Reading the interface between an antibody and BolA

A histidine with an arginine beside it and another a helical turn away marks this site on the target, a BolA family transcriptional regulator from Pseudomonadota. Neighbouring strands and loops complete the surface. The binder is an antibody Fv with a heavy chain (HC) and a light chain (LC), each numbered sequentially. All structures and binding effects here are computed, and none is measured.

Target: MEPSSRQDRITARLEQTFSPTTLTVRDVSAQHYGHAGWREGGETHFEVEILADELTALGRVDAHRRINDALADELEAGLHALQIKVLR

Starting design: VH: QVQLPESGPRLVKPSETLSLTCSVSGEFIFIRGYWWTWIRQHPGKGLEWIGNITYDEFSNYSPSLKTRLTISIDTSKNQFYLRLNSATAADTAVYYCARSLNYLYFPADPEEETDVWGQGTTVTVSS VL: DIVMTQSPLSLPVTPGEPASISCRSSQSHSKYFLYDYLDWYLQKPGQSPQLLIYLADIRASGVPDRFSGSGSGTYFTLKISRVEAEDVGVYYCMQDSGFGRTFGQGTKVEIK

Each design is compared with the reference, the best so far, which is initially the starting design. Binder residues carry HC or LC, and residues without that prefix belong to the target.

What does HC S59T do in CDR-H2?

Prediction: Binding is weaker. The serine only grazes target A36 and G37, yet with threonine the complex cannot be modelled reliably. Such faint contacts do not explain the loss.

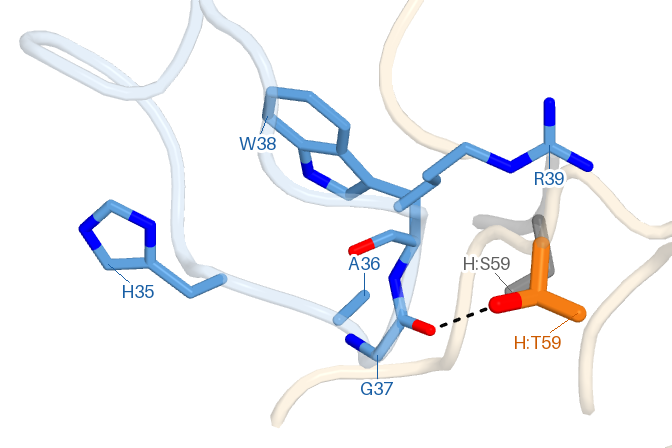
HC S59T near target A36 and G37, with the old side chain gray, the new one orange and target residues blue. The close-ups each come from a single predicted structure, whose polar contacts are dashed; the discussion ignores those that don't recur across predictions.

How does LC Y35H fare in CDR-L1?

Prediction: It weakens binding. The tyrosine lies against target E47 and Q83, while histidine leaves the binding arrangement uncertain. The smaller ring may cover these strands less well.

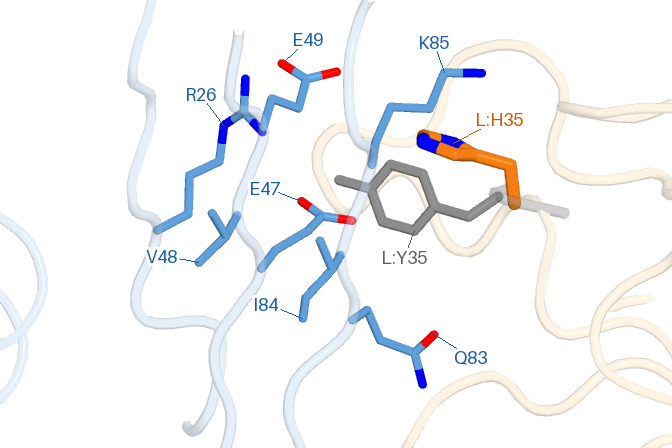
LC Y35H near target E47, Q83 and K85.

What about LC Y35D at the same position?

Prediction: Binding is stronger, and this design becomes the reference. The aspartate gives up the ring's contacts and forms a salt bridge with target K85, which LC D36 relinquishes. LC F33 shifts from R26 to Q83. A negative charge, which both tyrosine and histidine lack, probably suits this spot beside the lysine.

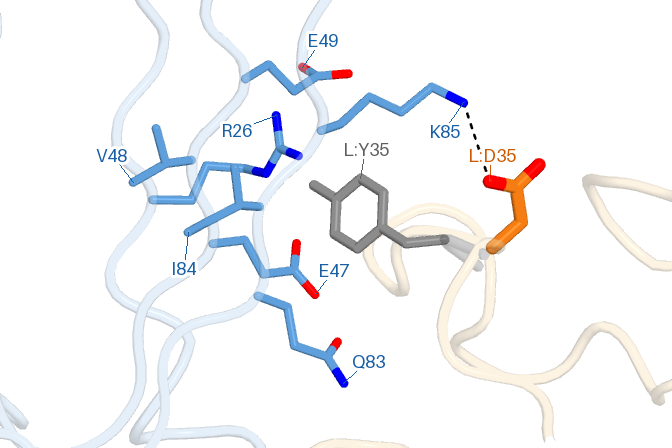
LC Y35D near target E47, Q83 and K85.

What follows from HC F58Q, HC L104V and LC D96N together?

Prediction: Weaker binding. HC Q58 keeps target H80 but loses H45, and HC V104 no longer reaches H80. LC N96 loses the backbone hydrogen bond to Q83, and HC Y103 loses its own to N68. The losses are spread out, so no single change can be blamed.

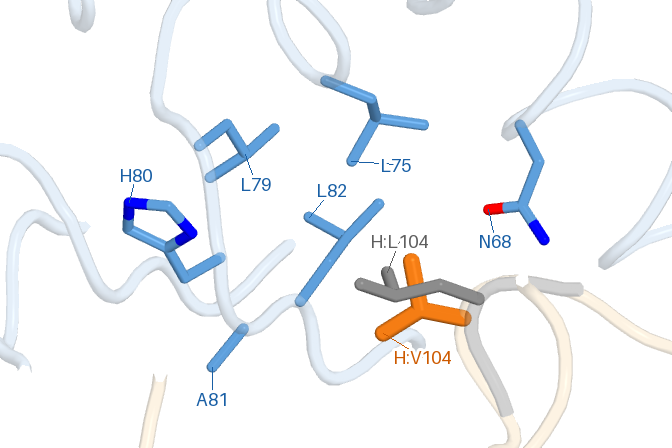
HC L104V near target N68, L75, H80 and L82.

How do HC F58H, LC Y32W and LC Y54L combine?

Prediction: Binding is much weaker, and no dependable complex emerges. In the reference, HC F58 rests against target H45 and H80, LC Y32 meets R26, and framework residue LC Y54 brushes V61. Which aromatic replacement matters is unresolved.

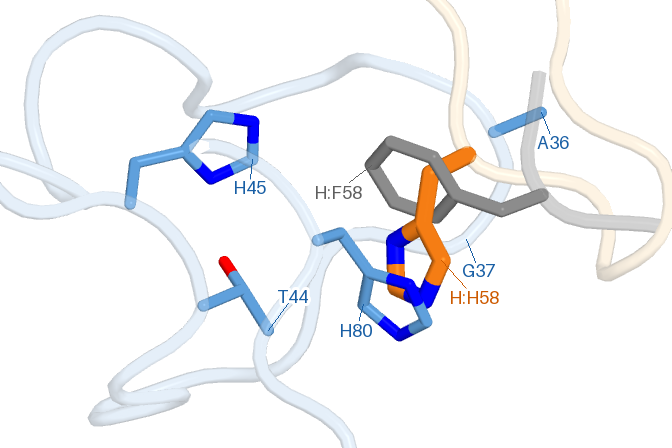
HC F58H near target H45 and H80.

What is the effect of HC L104W, HC P107E and LC Y37L?

Prediction: The design binds far more weakly, with its placement in doubt. Tryptophan may crowd the spot where HC L104 fits against target L75, A81 and L82, and glutamate may loosen the loop where HC P107 makes a backbone hydrogen bond to R65. Leucine cannot make the side-chain hydrogen bonds that LC Y37 offers H64 and the I84 backbone.

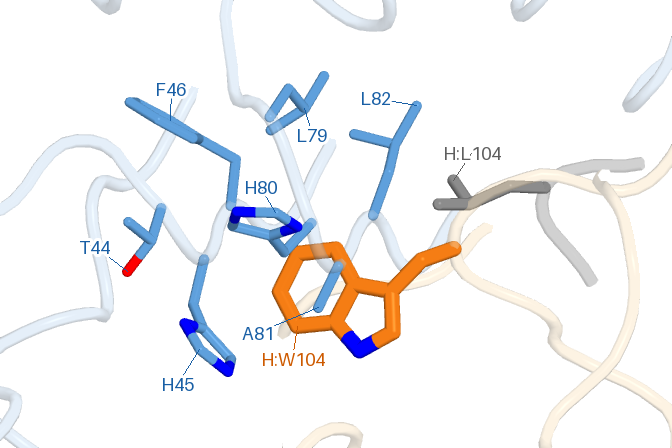
HC L104W, laid onto the earlier design's pose, near target H80, A81 and L82.

Where do HC D56Y, LC I58D and LC D96L lead?

Prediction: To weaker binding. HC Y56 and LC D58 make fuller contact with target H80 and V61 respectively, but LC L96 loses the backbone hydrogen bond to Q83. The binder shifts, costing LC L55 its backbone bond to R60 and LC F99 its contacts with V28 and Q31. These losses seem to outweigh the local gains.

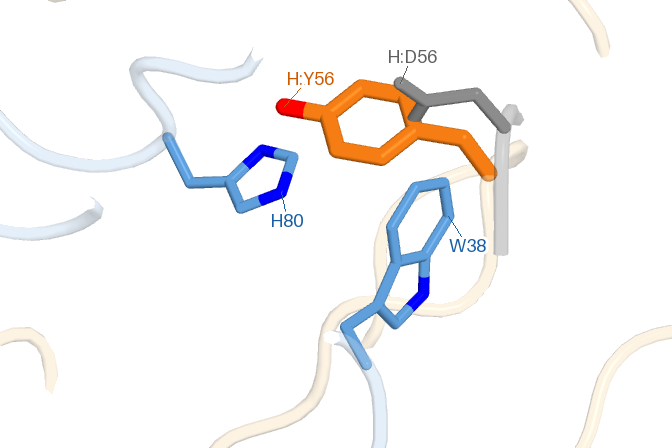
HC D56Y near target W38 and H80.

What does HC L104N do in CDR-H3?

Prediction: It strengthens binding and gives a new reference. Asparagine keeps the backbone bond to target N68 and the contacts with L75 and L82, while adding side-chain hydrogen bonds to N68 and the L82 backbone. Its amide can both donate and accept such bonds, which leucine cannot. That apparently compensates for losing H80, A81 and some packing elsewhere.

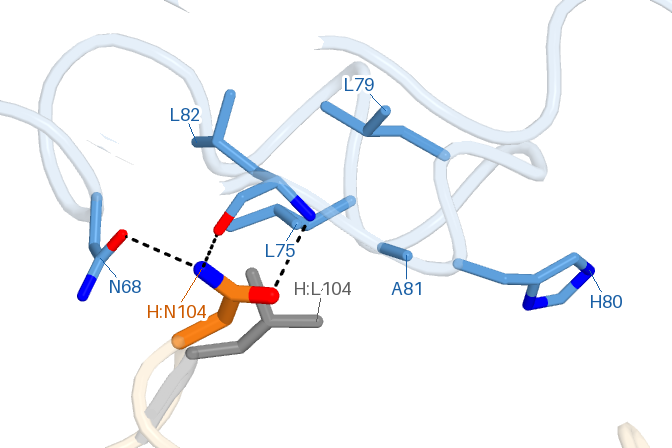
HC L104N near target N68, L75 and L82.

How does a design with HC F58Y, LC L55K and LC A56Y compare?

Prediction: It is a much weaker binder and has no reliable placement. In the reference, HC F58 contacts target H80, LC A56 has no lasting partner, and LC L55 lies against H64 with a backbone bond to R60. A lysine near that arginine may be repelled, though it is not tested alone.

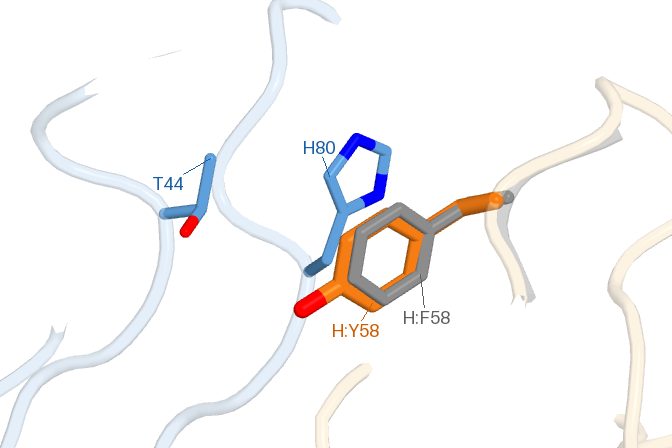
HC F58Y, laid onto the earlier design's pose, near target T44 and H80.

Does LC L34I make a difference?

Prediction: Binding is essentially unchanged, and the leucine stays. It only skims target E47 and Q83, whereas isoleucine sits against both and reaches I84 and K85. More contact need not mean stronger predicted binding.

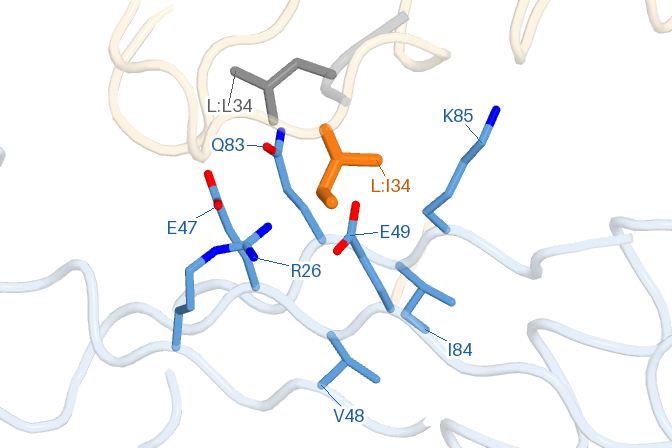
LC L34I near target E47, Q83, I84 and K85.

What happens with HC R32L, LC Y37H and LC G98P?

Prediction: Binding becomes far weaker, and the complex is poorly defined. HC R32 has only a light contact with target E76 to lose. Histidine may be too short to copy the bond from LC Y37 to the I84 backbone, and proline may distort the loop where LC G98 makes a backbone bond to H45.

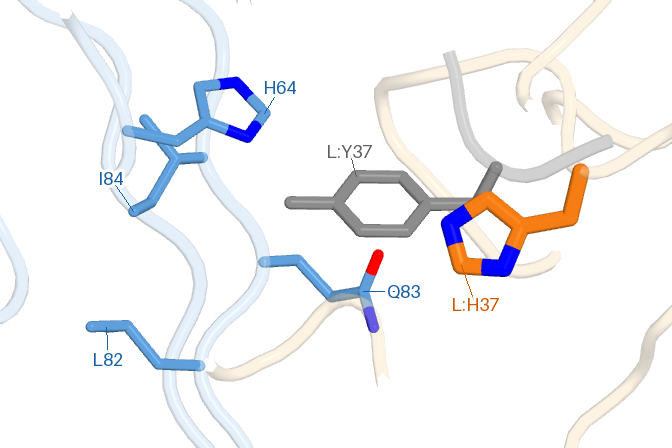
LC Y37H near target H64, Q83 and I84.

What comes of HC F106L, HC P107R and LC D36E?

Prediction: Stronger binding, so all three enter the reference. HC L106 keeps target V61, gives up packing against H64 and R65, and makes the backbone bond to R65 that HC P107 made before. HC P110 also reaches V61. However, HC R107 and LC E36 touch the target only lightly, and salt bridges from LC D36 to R60 and HC E113 to R65 disappear. The contacts do not readily explain the gain.

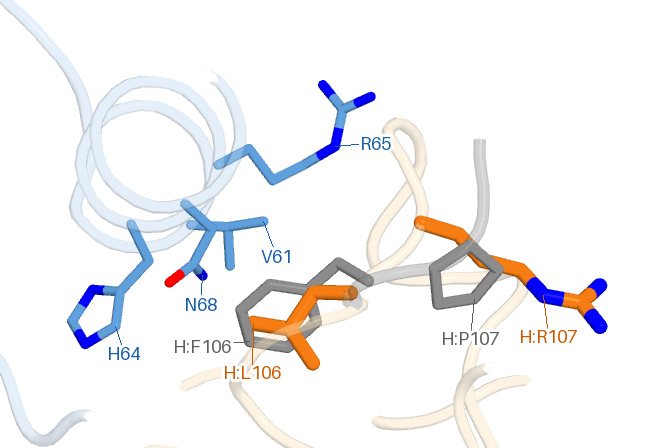
HC F106L and HC P107R near target V61, H64 and R65.

How do HC L106K, LC Y54T and LC D96W affect the complex?

Prediction: They make binding much weaker. HC K106 loses target V61 and brings a positive charge close to R65, a likely repulsion. LC T54 loses its light touch on V61, while LC W96 keeps the backbone bond to Q83. The binder shifts, gaining contacts with E76, H80 and A81 but breaking the hydrogen bond from LC Y37 to H64.

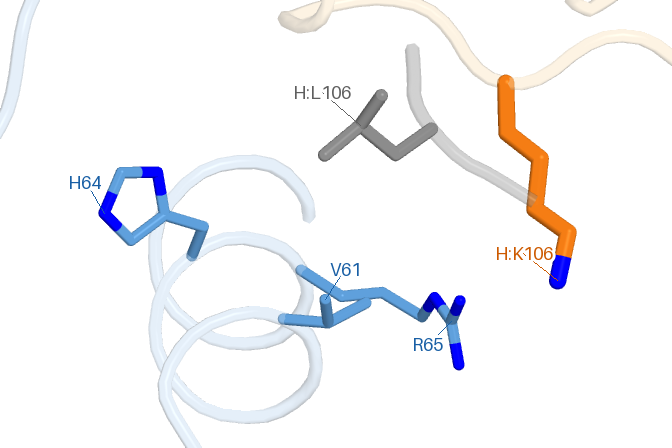
HC L106K near target V61, H64 and R65.

What is the result of HC N60T, HC Y105T and LC F33G?

Prediction: Far weaker binding. Both HC positions touch the target only lightly to begin with. LC F33 spreads across target E47, V48, E49 and K85, and glycine loses all of that, making it the likeliest cause. HC N104 also loses its side-chain bond to N68.

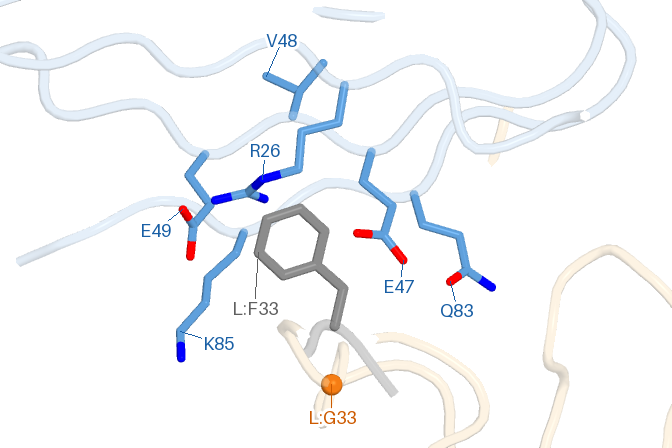
LC F33G near target E47, V48, E49 and K85.

What does HC A108P do?

Prediction: Binding stays about level, and the reference stands. Proline sits against target R65, which alanine only grazes, while HC R32 loses a salt bridge with E76. The two effects may cancel.

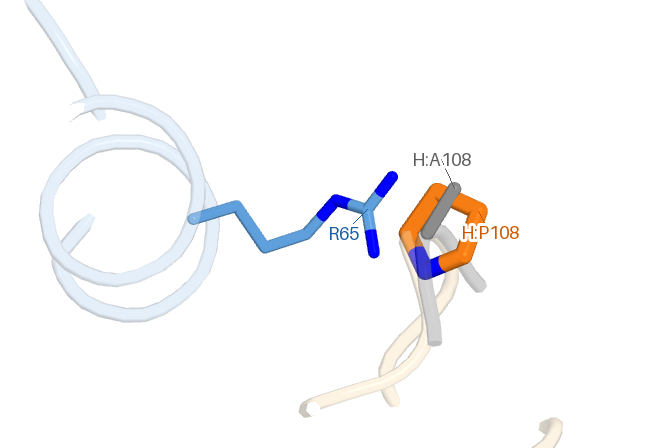
HC A108P near target R65.

How does LC F99Y fare in CDR-L3?

Prediction: Binding is weaker. Tyrosine gains a hydrogen bond to target Q31 and contact with H32, but leaves V28 and H45. HC P110 loses V61, while LC E36 gains bonds to H64 and the V86 backbone. The hydroxyl may draw the ring away from a better seat.

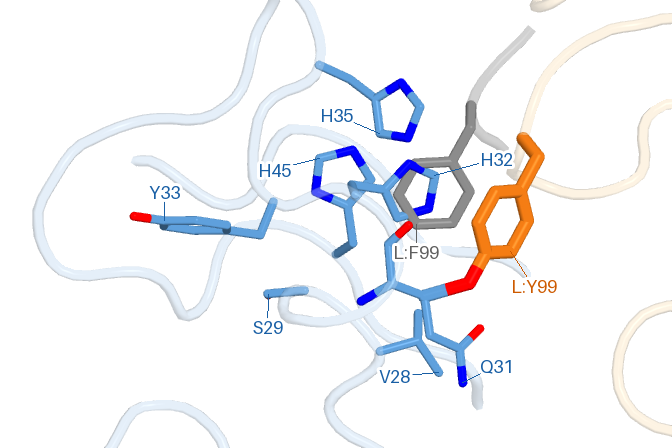
LC F99Y near target V28, Q31, H32 and H45.

What if LC F99Y comes with HC P110R and LC I58R?

Prediction: This too binds more weakly. The tyrosine behaves as before, and HC R110 trades contact with target V61 for a backbone bond to R65. LC R58 keeps V61 and pairs with D62, but also approaches the like charge of R65. HC N104 loses its side-chain bond to N68. The arginines do not offset the tyrosine's cost.

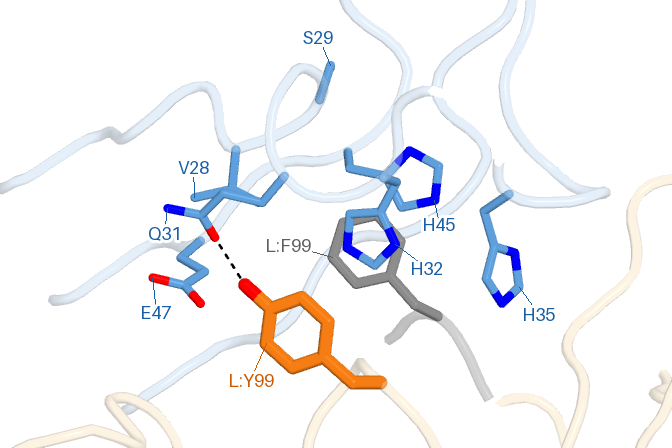
LC F99Y near target V28, Q31 and H32.

What do HC F58N, LC A56L and LC I58A produce?

Prediction: Stronger binding, and the reference takes all three. HC N58 keeps target H80 but loses G37, and LC A58 draws back from V61. LC L56 lies against R60, which alanine only brushes. LC E36 also settles against R60 and bonds to H64 and the V86 backbone. Closer packing around the arginine may help, although no change is isolated.

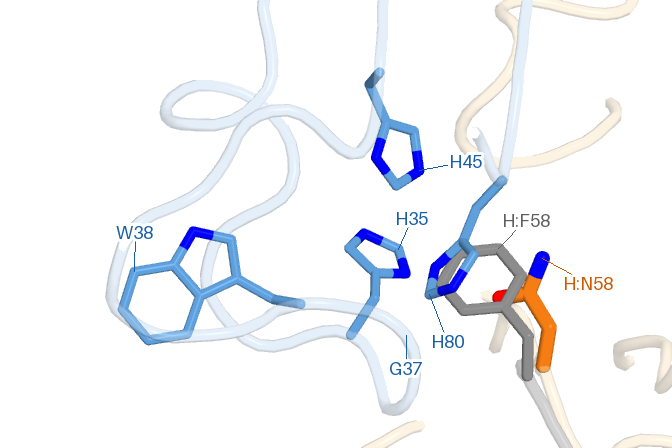
HC F58N near target G37 and H80.

This design is the best overall, with a confidently modelled interface and far stronger predicted binding than the start. It carries HC F58N, L104N, F106L and P107R, and LC Y35D, D36E, A56L and I58A.

Final design: VH: QVQLPESGPRLVKPSETLSLTCSVSGEFIFIRGYWWTWIRQHPGKGLEWIGNITYDENSNYSPSLKTRLTISIDTSKNQFYLRLNSATAADTAVYYCARSLNYNYLRADPEEETDVWGQGTTVTVSS VL: DIVMTQSPLSLPVTPGEPASISCRSSQSHSKYFLDEYLDWYLQKPGQSPQLLIYLLDARASGVPDRFSGSGSGTYFTLKISRVEAEDVGVYYCMQDSGFGRTFGQGTKVEIK

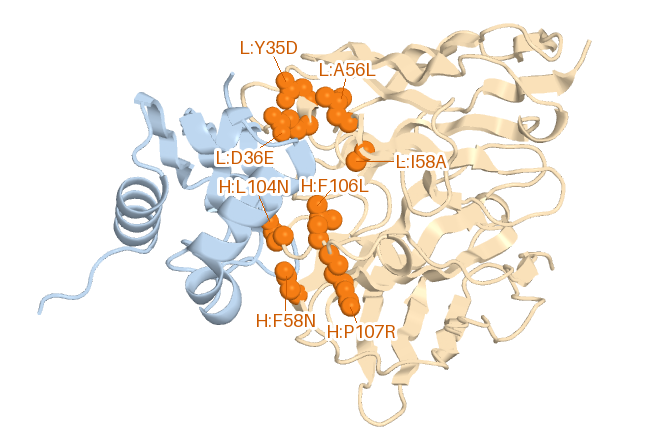
The whole final complex, with the target pale blue, the binder pale orange and side chains that differ from the start as orange spheres.

The predictions favor an aspartate at LC 35 to pair with target K85, and an asparagine at HC 104 to bond with N68 and the L82 backbone. Single changes support both, as well as phenylalanine over tyrosine at LC 99 beside V28, Q31 and H32.

Less directly, they favor the ring of LC F33 across the strands and LC Y37 bonding to H64 and the I84 backbone. Target R60 is best met by the acids LC E36 and D57 and the leucines LC L55 and L56, and Q83 by the backbone bond from LC D96. Grouped changes suggest avoiding lysine at LC 55 or HC 106, near the target's arginines, and tryptophan at HC 104. Histidine at LC 35 and threonine at HC 59 each weaken predicted binding on their own.